Researcher: The binder covers a face of beta strands and the neighbouring loops on ApaG, a Co2+/Mg2+ efflux protein from a Planctomycetota bacterium.

The target sequence is: MGLRVRAEAQYLAGESDPNRDRFFFVYRIRIENSGSVAAKLLSRRWMILDANNRREEVVGEGVVGKQPVLAPGGIFEYISYCPLRTSWGTMEGAYSFASAEGGDFQVQVGRFYLVPEGGNQIVRESRRA

The starting binder, a 77-residue minibinder, is: SSELKKIYEGLKKLVEAIEKSTNPDARQLLPDVEFVEDAAKEKIDRGEEVSEKHLKILSEIYDNMYETYKAIEKGKN

Structure prediction before any mutation:
């Protein structure tokens, strides 16, 4: 209870090369602890699907080289990237956290779309933590 | 623009640092850093205008790549 994740994606045409099947997306993540117990982000897991249903899984410790601790009311935001070989795809996954009260738990991130809209807002809640 | 050139120079230095690293986890970053570096260089060579909003995004991606590289290199303690 209490951890909420929002994801927003954007296509970067200038960093893409469709003639070489390179479609460069960025996604901005916002994690808010609206609960009463601190939690430390341990790891992330992403499942990435492209338009041809090719799957890639990315699992790693932390995010952007950090394992932030989110105190009650705390917010952590970061941006990362996802190159695709097709012009669109999806991401979904989970973050693992350690509770300050002990034990680990996961926060799910529902599927969100990576689409080439050239700076248009694609933002709306296509997924939840 | 001068900000794009600064981002490009940062990416170039990061590529050079990764290329000298013997840590295979750090070297896994190389294709993505090189791709963004090359894209920045192409814009500079063409005199392409890049919006302030786009430059901010590129700067944030560079910071991400750099911080990830630093964390990987420290993790080999």
């Amino acid at each position: 209870m209490g951890l909420r994740v929002r994801a927003e994606a954007q296509y970067l045409a200038g960093e893409s090369d469709p003639n070489r099947d390179r479609f460069f997306f960025v996604y901005r993540i916002r994690i808010e602890n609206s609960g009463s117990v601190a939690a430390k982000l341990l790891s992330r897991r992403w499942m990435i699907l492209d338009a041809n249903n090719r799957r890639e899984e990315v699992v790693g410790e932390g995010v952007v080289g950090k394992q932030p601790v989110l105190a009650p009311g705390g917010i952590f935001e970061y941006i990362s990237y996802c190159p695709l070989r097709t012009s669109w795809g999806t991401m979904e996954g989970a973050y693992s956290f350690a509770s300050a009260e002990g034990g680990d738990f996961q926060v799910q991130v529902g599927r969100f779309y990576l689409v080439p809209e050239g700076g248009n807002q694609i933002v709306r809640e296509s997924r939840r933590a | 623009s001068s900000e794009l050139k600064k981002i490009y120079e940062g990416l170039k230095k990061l590529v050079e640092a990764i290329e000298k690293s013997t840590n295979p986890d750090a070297r896994q970053l190389l294709p993505d850093v090189e791709f963004v570096e090359d894209a920045a260089k192409e814009k500079i060579d063409r005199g392409e205008e890049v919006s302030e909003k786009h430059l901010k995004i590129l700067s944030e991606i560079y910071d991400n790549m750099y911080e990830t590289y630093k964390a990987i290199e420290k993790g080999k303690n």

Modeller: Its second and third helices lie across the target's F24, V26, I79 and Y81, with charged E15, R22 and R28 around them. All structures and binding effects here are computed, so they would need testing by experiment. Each candidate is compared with the template, the best design so far.

Researcher: Binder I57 rests on target L12 and V26, and binder I61 on V26, I79, S80 and Y81. What verdict would you give I57R with I61A?

Modeller: Very unfavourable; predicted binding falls sharply. The candidate has no reliable pose, so its contacts are unknown. Putting a charge on a hydrophobic patch while shrinking its neighbour plausibly spoils the packing, though either mutation could dominate.

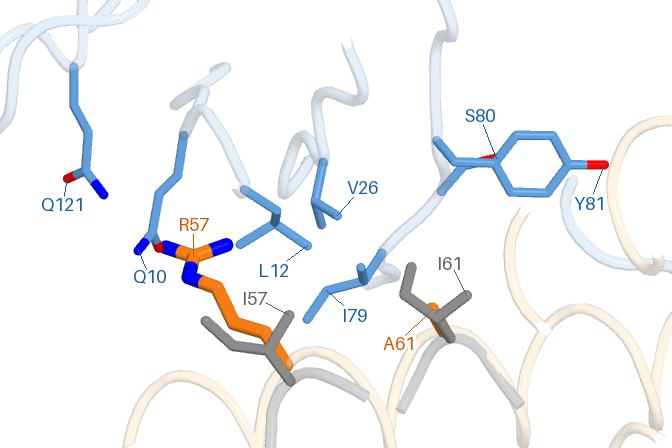
I57R and I61A near target L12, V26, I79 and Y81, with old side chains gray, new ones orange and target residues blue. Only one of the repeated predictions is pictured each time, with dashes for its possible hydrogen bonds; the description keeps to bonds found in a majority of the models.

Researcher: Binder D32 forms a salt bridge with target R22 and touches Y81, while binder L58 lies against target E15. Is D32N with L58F predicted to strengthen or weaken binding?

Modeller: Predicted to weaken it greatly, with no trustworthy placement on the target. Asparagine lacks the charge for that bridge, and phenylalanine may crowd E15, but the effects cannot be separated.

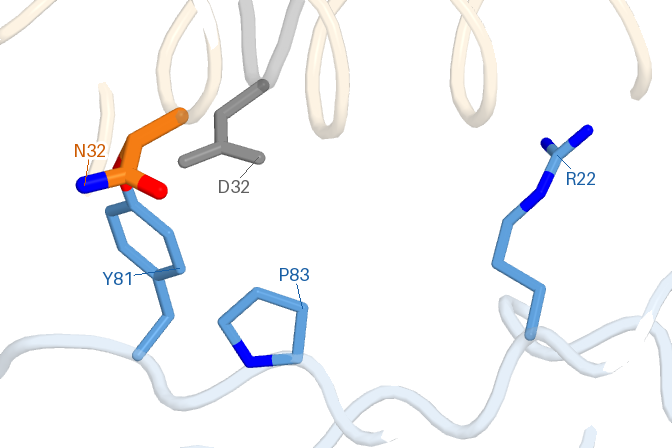
D32N with target R22, Y81 and P83.

Researcher: Binder F35 contacts target E15 and R22, and binder V36 contacts target F24. If we introduce F35I and V36A, should we expect improvement?

Modeller: No, expect a steep decline. The pose is again uncertain. Both side chains get smaller, which probably leaves the second helix too little surface to hold against the target.

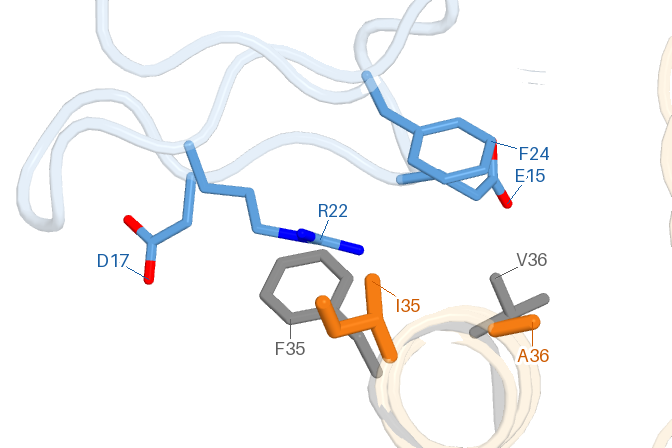
F35I and V36A laid onto the template's pose, with target E15, R22 and F24.

Researcher: Binder A39 sits against target E15, and binder E67 only grazes target V64 and G65. How do you rate A39S with E67N?

Modeller: Favourable; predicted binding goes up, and this becomes the template. S39 hydrogen-bonds to target E15 and the backbone of G14, and binder H54 now touches G14. N67 stays peripheral. A small hydroxyl suits this polar loop and probably helps, although removing the charge at 67 may also contribute.

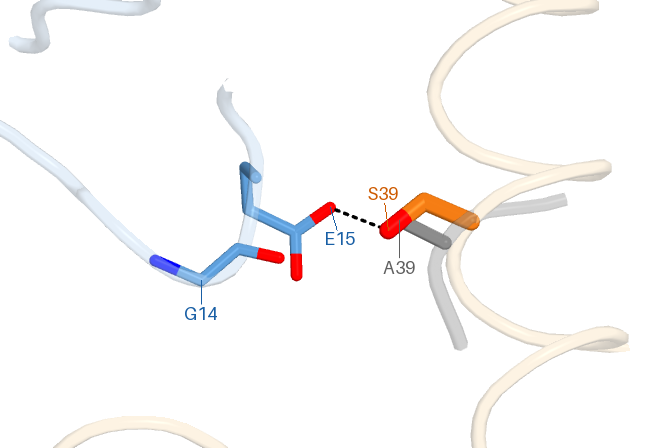
A39S with target G14 and E15.

Researcher: Binder F35 now leans on target R22. Binder N64 touches target V64 and hydrogen-bonds to the backbone of I79. Do F35W and N64A strengthen or weaken binding?

Modeller: They are predicted to strengthen it greatly, and both join the template. W35 contacts target R22, F23, F24 and P83 and hydrogen-bonds to the backbone of E15. Binder A64 keeps the V64 contact but loses the hydrogen bond. Tryptophan's broad ring and NH donor offer a likely explanation, though neither mutation appears alone.

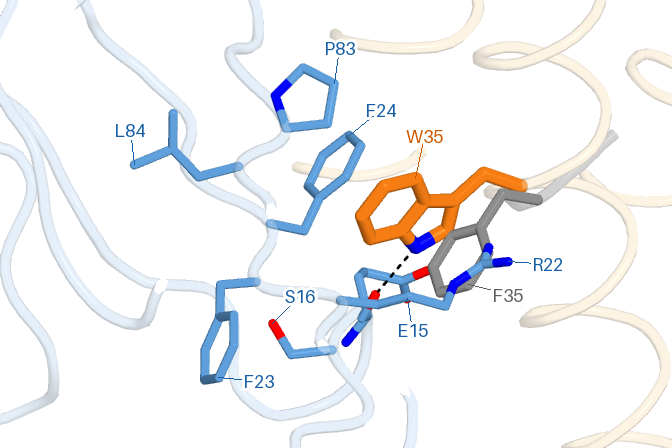
F35W with target E15, R22, F23, F24 and P83.

Researcher: Binder H54 touches target G14 and hydrogen-bonds to E15. Binder E60 forms a salt bridge with target R28 and lies on I79. Should H54N with E60K improve the binder?

Modeller: No, expect a large decline. N54 makes no consistent contact, and K60 keeps I79 but loses the bridge. Asparagine may be too short to reach the loop, and lysine brings positive charge toward an arginine.

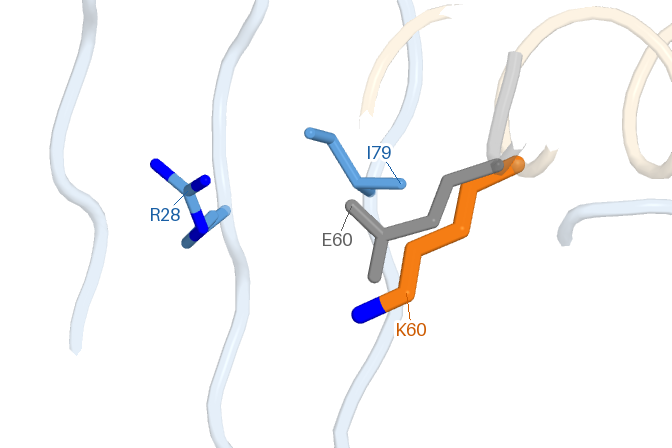
E60K with target R28 and I79.

Researcher: Binder I61 covers target V26, I79, S80 and Y81, while binder N67 skims target V64 and G65. What is your verdict on I61V with N67G?

Modeller: Neutral; predicted binding is about flat, so the template stays. V61 only brushes target F24, V26 and Y81, and G67 remains marginal. Binder A64 picks up target Y81, while binder A71 leaves target G65. The new contact may compensate, suggesting some tolerance for a slightly smaller hydrophobe at 61.

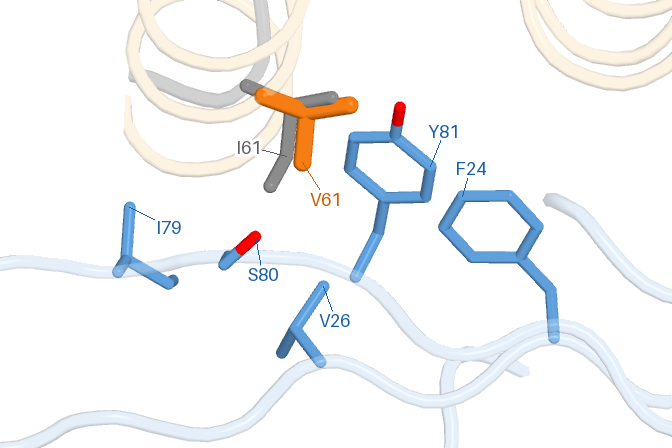
I61V with target F24, V26, I79 and Y81.

Researcher: Binder L29 hardly reaches target Y81, whereas binder M65 rests on it. Which way do L29K and M65Y move binding?

Modeller: They are predicted to weaken it severely, and no dependable pose emerges. A rigid ring may fit beside Y81 less well than flexible methionine, and lysine may disturb the packing nearby.

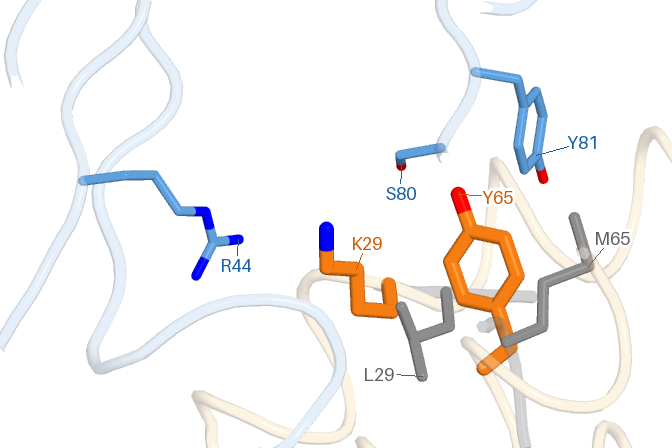
M65Y and L29K with target R44, S80 and Y81.

Researcher: Take binder L29 again, at the fringe of target Y81, and binder E60, paired with target R28. Should we expect a gain from L29H with E60T?

Modeller: No, expect a large loss. H29 stays at the fringe, while T60 touches I79 without bridging to R28. Binder I61 shifts from target I79 to F24. The missing charge pair is a likely cause, though histidine may share the blame.

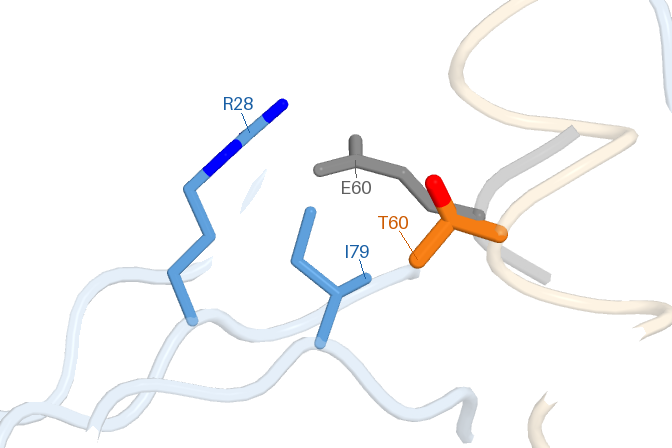
E60T with target R28 and I79.

Researcher: In this template, binder D32 just rests on target Y81, and binder N67 still skims target V64 and G65. What verdict do D32R and N67G get?

Modeller: Unfavourable; predicted binding goes down. R32 forms a salt bridge with target E56 and touches Y81 and P83, while G67 stays marginal. However, binder I61 trades target I79 and Y81 for F24. The long arginine may gain its bridge at the expense of central packing.

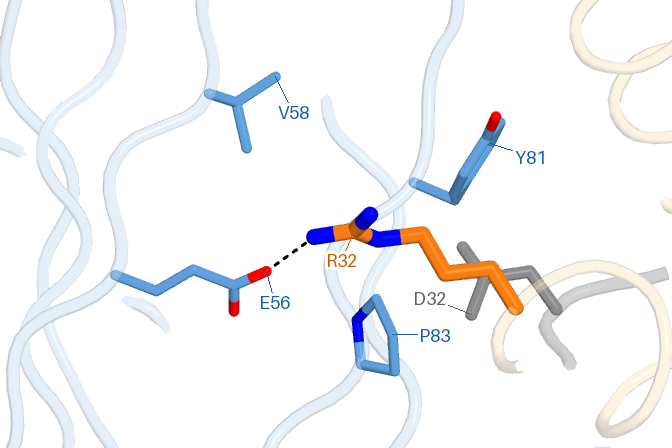
D32R with target E56, Y81 and P83.

Researcher: Binder K43 forms a salt bridge with target E15 and hydrogen-bonds to the backbone of G14. Binder M65 lies on target Y81. Does K43E with M65F strengthen or weaken binding?

Modeller: It is predicted to weaken it greatly. E43 puts negative charge beside E15, and binder S39 loses its hydrogen bond there. F65 still touches Y81, and binder D32 gains a hydrogen bond to it, but binder I61 loses that contact. Repulsion is a likely cause, perhaps compounded by the ring at 65.

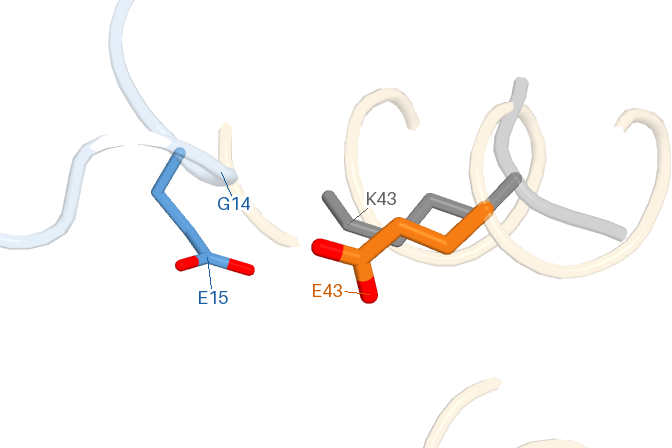
K43E with target G14 and E15.

Researcher: Binder A64 touches target V64, and binder N67 lies just at its edge. If we introduce A64L and N67L, should the binder improve?

Modeller: No, expect a decline. L64 adds contacts with target S80 and Y81, L67 remains peripheral, and binder D32 hydrogen-bonds to Y81. These contacts don't explain the drop, but they show that more contact need not mean better predicted binding.

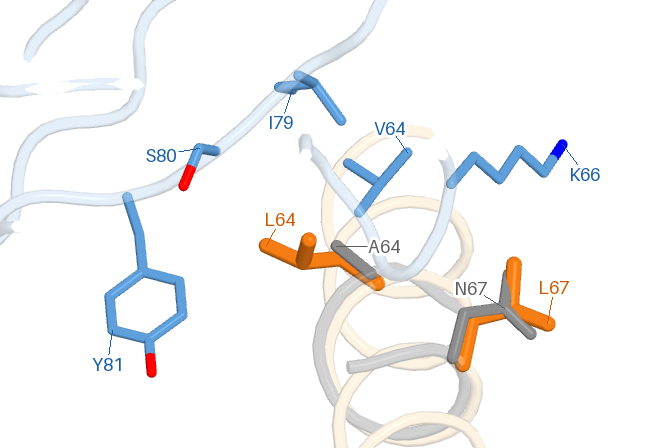
A64L and N67L with target V64, K66, S80 and Y81.

Researcher: Binder L29 grazes target Y81, and the binder's terminal N77 touches target E61. How do you judge L29M with N77H?

Modeller: Neutral; predicted binding hardly moves, and the template is kept. M29 grazes Y81 as leucine does, H77 has no lasting contact, and binder W35 loses target F23. Methionine preserves the hydrophobic character at 29, and the terminal contact probably matters little.

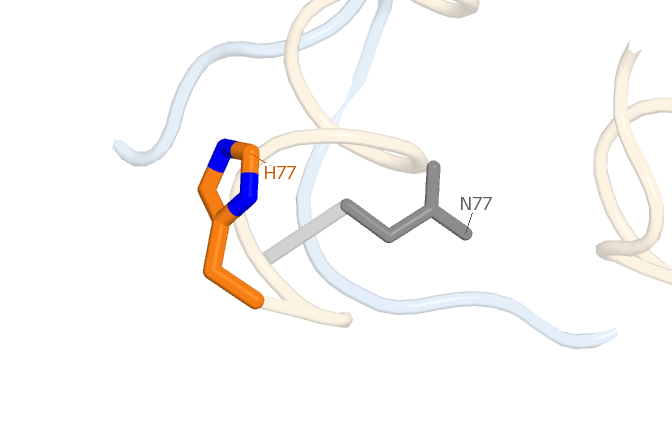
N77H, with the old binder laid onto the new pose and no target residue near enough to draw.

Researcher: Binder S39 hydrogen-bonds to target E15, and binder E60 pairs with target R28. Is S39E with E60K predicted to strengthen or weaken binding?

Modeller: Predicted to weaken it. E39 touches E15 without the hydrogen bond and approaches the target's negative D17. K60 keeps only I79, and binder I61 swaps target I79 and Y81 for F24. Each mutation brings like charges toward each other, so both may cost something.

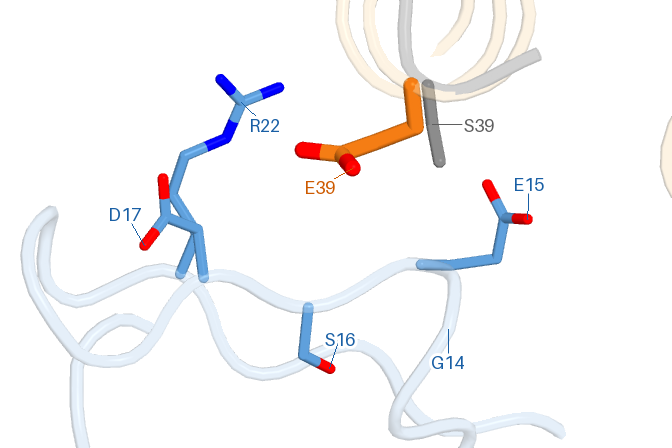
S39E with target G14, E15, D17 and R22.

Researcher: Binder E60 meets target R28 and I79, while binder N67 brushes target V64 and G65. Should we expect improvement from E60V with N67M?

Modeller: No, expect a sharp decline. V60 retains I79, M67 stays marginal, and binder I61 loses I79. Every candidate that replaces E60 loses the R28 bridge and fares worse, which points to that charge pair, although each carries another mutation.

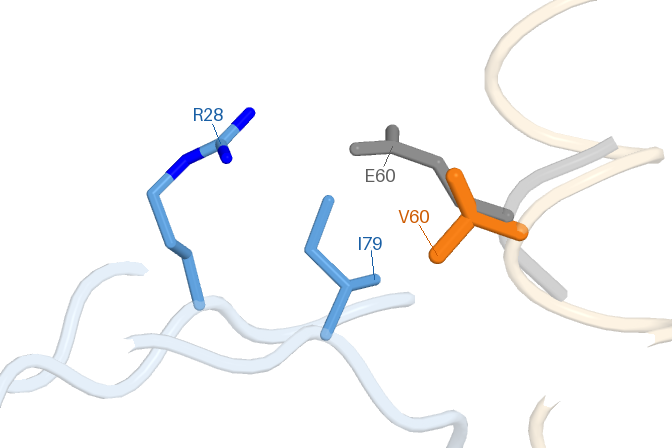
E60V with target R28 and I79.

Researcher: Binder H54 touches target G14 and hydrogen-bonds to E15, which binder L58 also rests against. What verdict would you give H54Y with L58Q?

Modeller: Very unfavourable; predicted binding falls a long way. Both new residues hydrogen-bond to E15, but Y54 loses G14. Binder W35 also loses target F23, and binder I61 loses I79 and Y81. The new bonds may hold the helix in a position that packs less well.

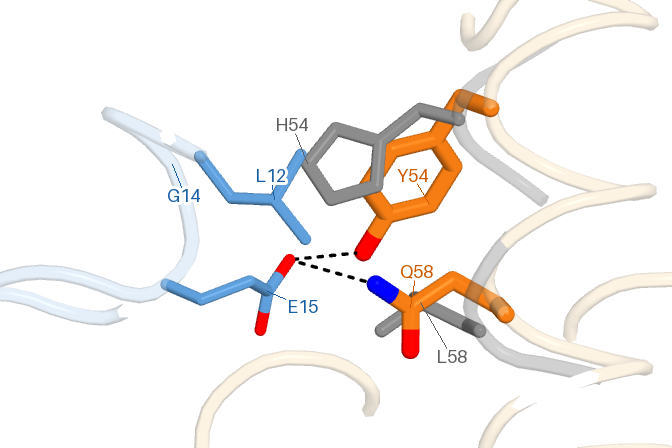
H54Y and L58Q with target L12, G14 and E15.

Researcher: Which design comes out best overall?

Modeller: The template carrying F35W, A39S, N64A and E67N. It is predicted to bind far better than the start, with a confidently modelled interface.

Its sequence is: SSELKKIYEGLKKLVEAIEKSTNPDARQLLPDVEWVEDSAKEKIDRGEEVSEKHLKILSEIYDAMYNTYKAIEKGKN

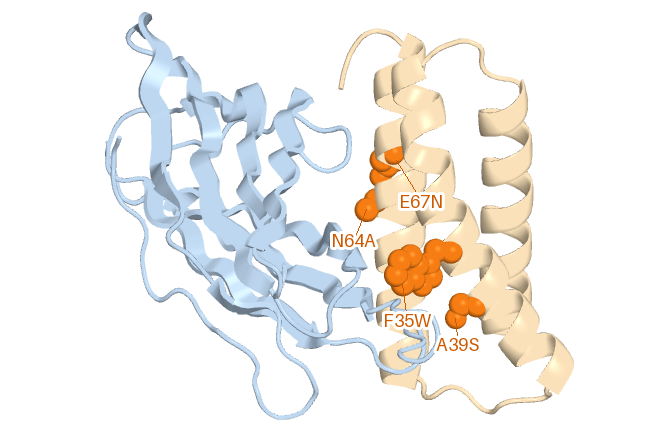
The final complex, with the target pale blue, the binder pale orange and side chains that differ from the start as orange spheres.

Researcher: What does this target want from a binder?

Modeller: With the caution that the mutations all come in pairs, the predictions favour hydrophobic packing bordered by matched polar groups. Binder position 35 suits a large aromatic hydrogen-bond donor, spanning target R22, F23, F24 and P83. Binder V36, I57, I61 and M65 supply aliphatic cover for target F24, L12, V26, I79 and Y81, with valine apparently tolerated at 61.

Around target G14 and E15, they favour a small hydroxyl at binder 39, a positive charge at 43, histidine at 54 and leucine at 58. Binder 60 is best kept acidic, facing target R28, with aspartate retained at 32 and a small residue at 64. Binder 67 and 77 contribute little direct contact.

The predictions disfavour acids beside target E15, losing the bridge to R28, rings at binder 65, and new polar contacts that come at the cost of packing on target I79 and Y81.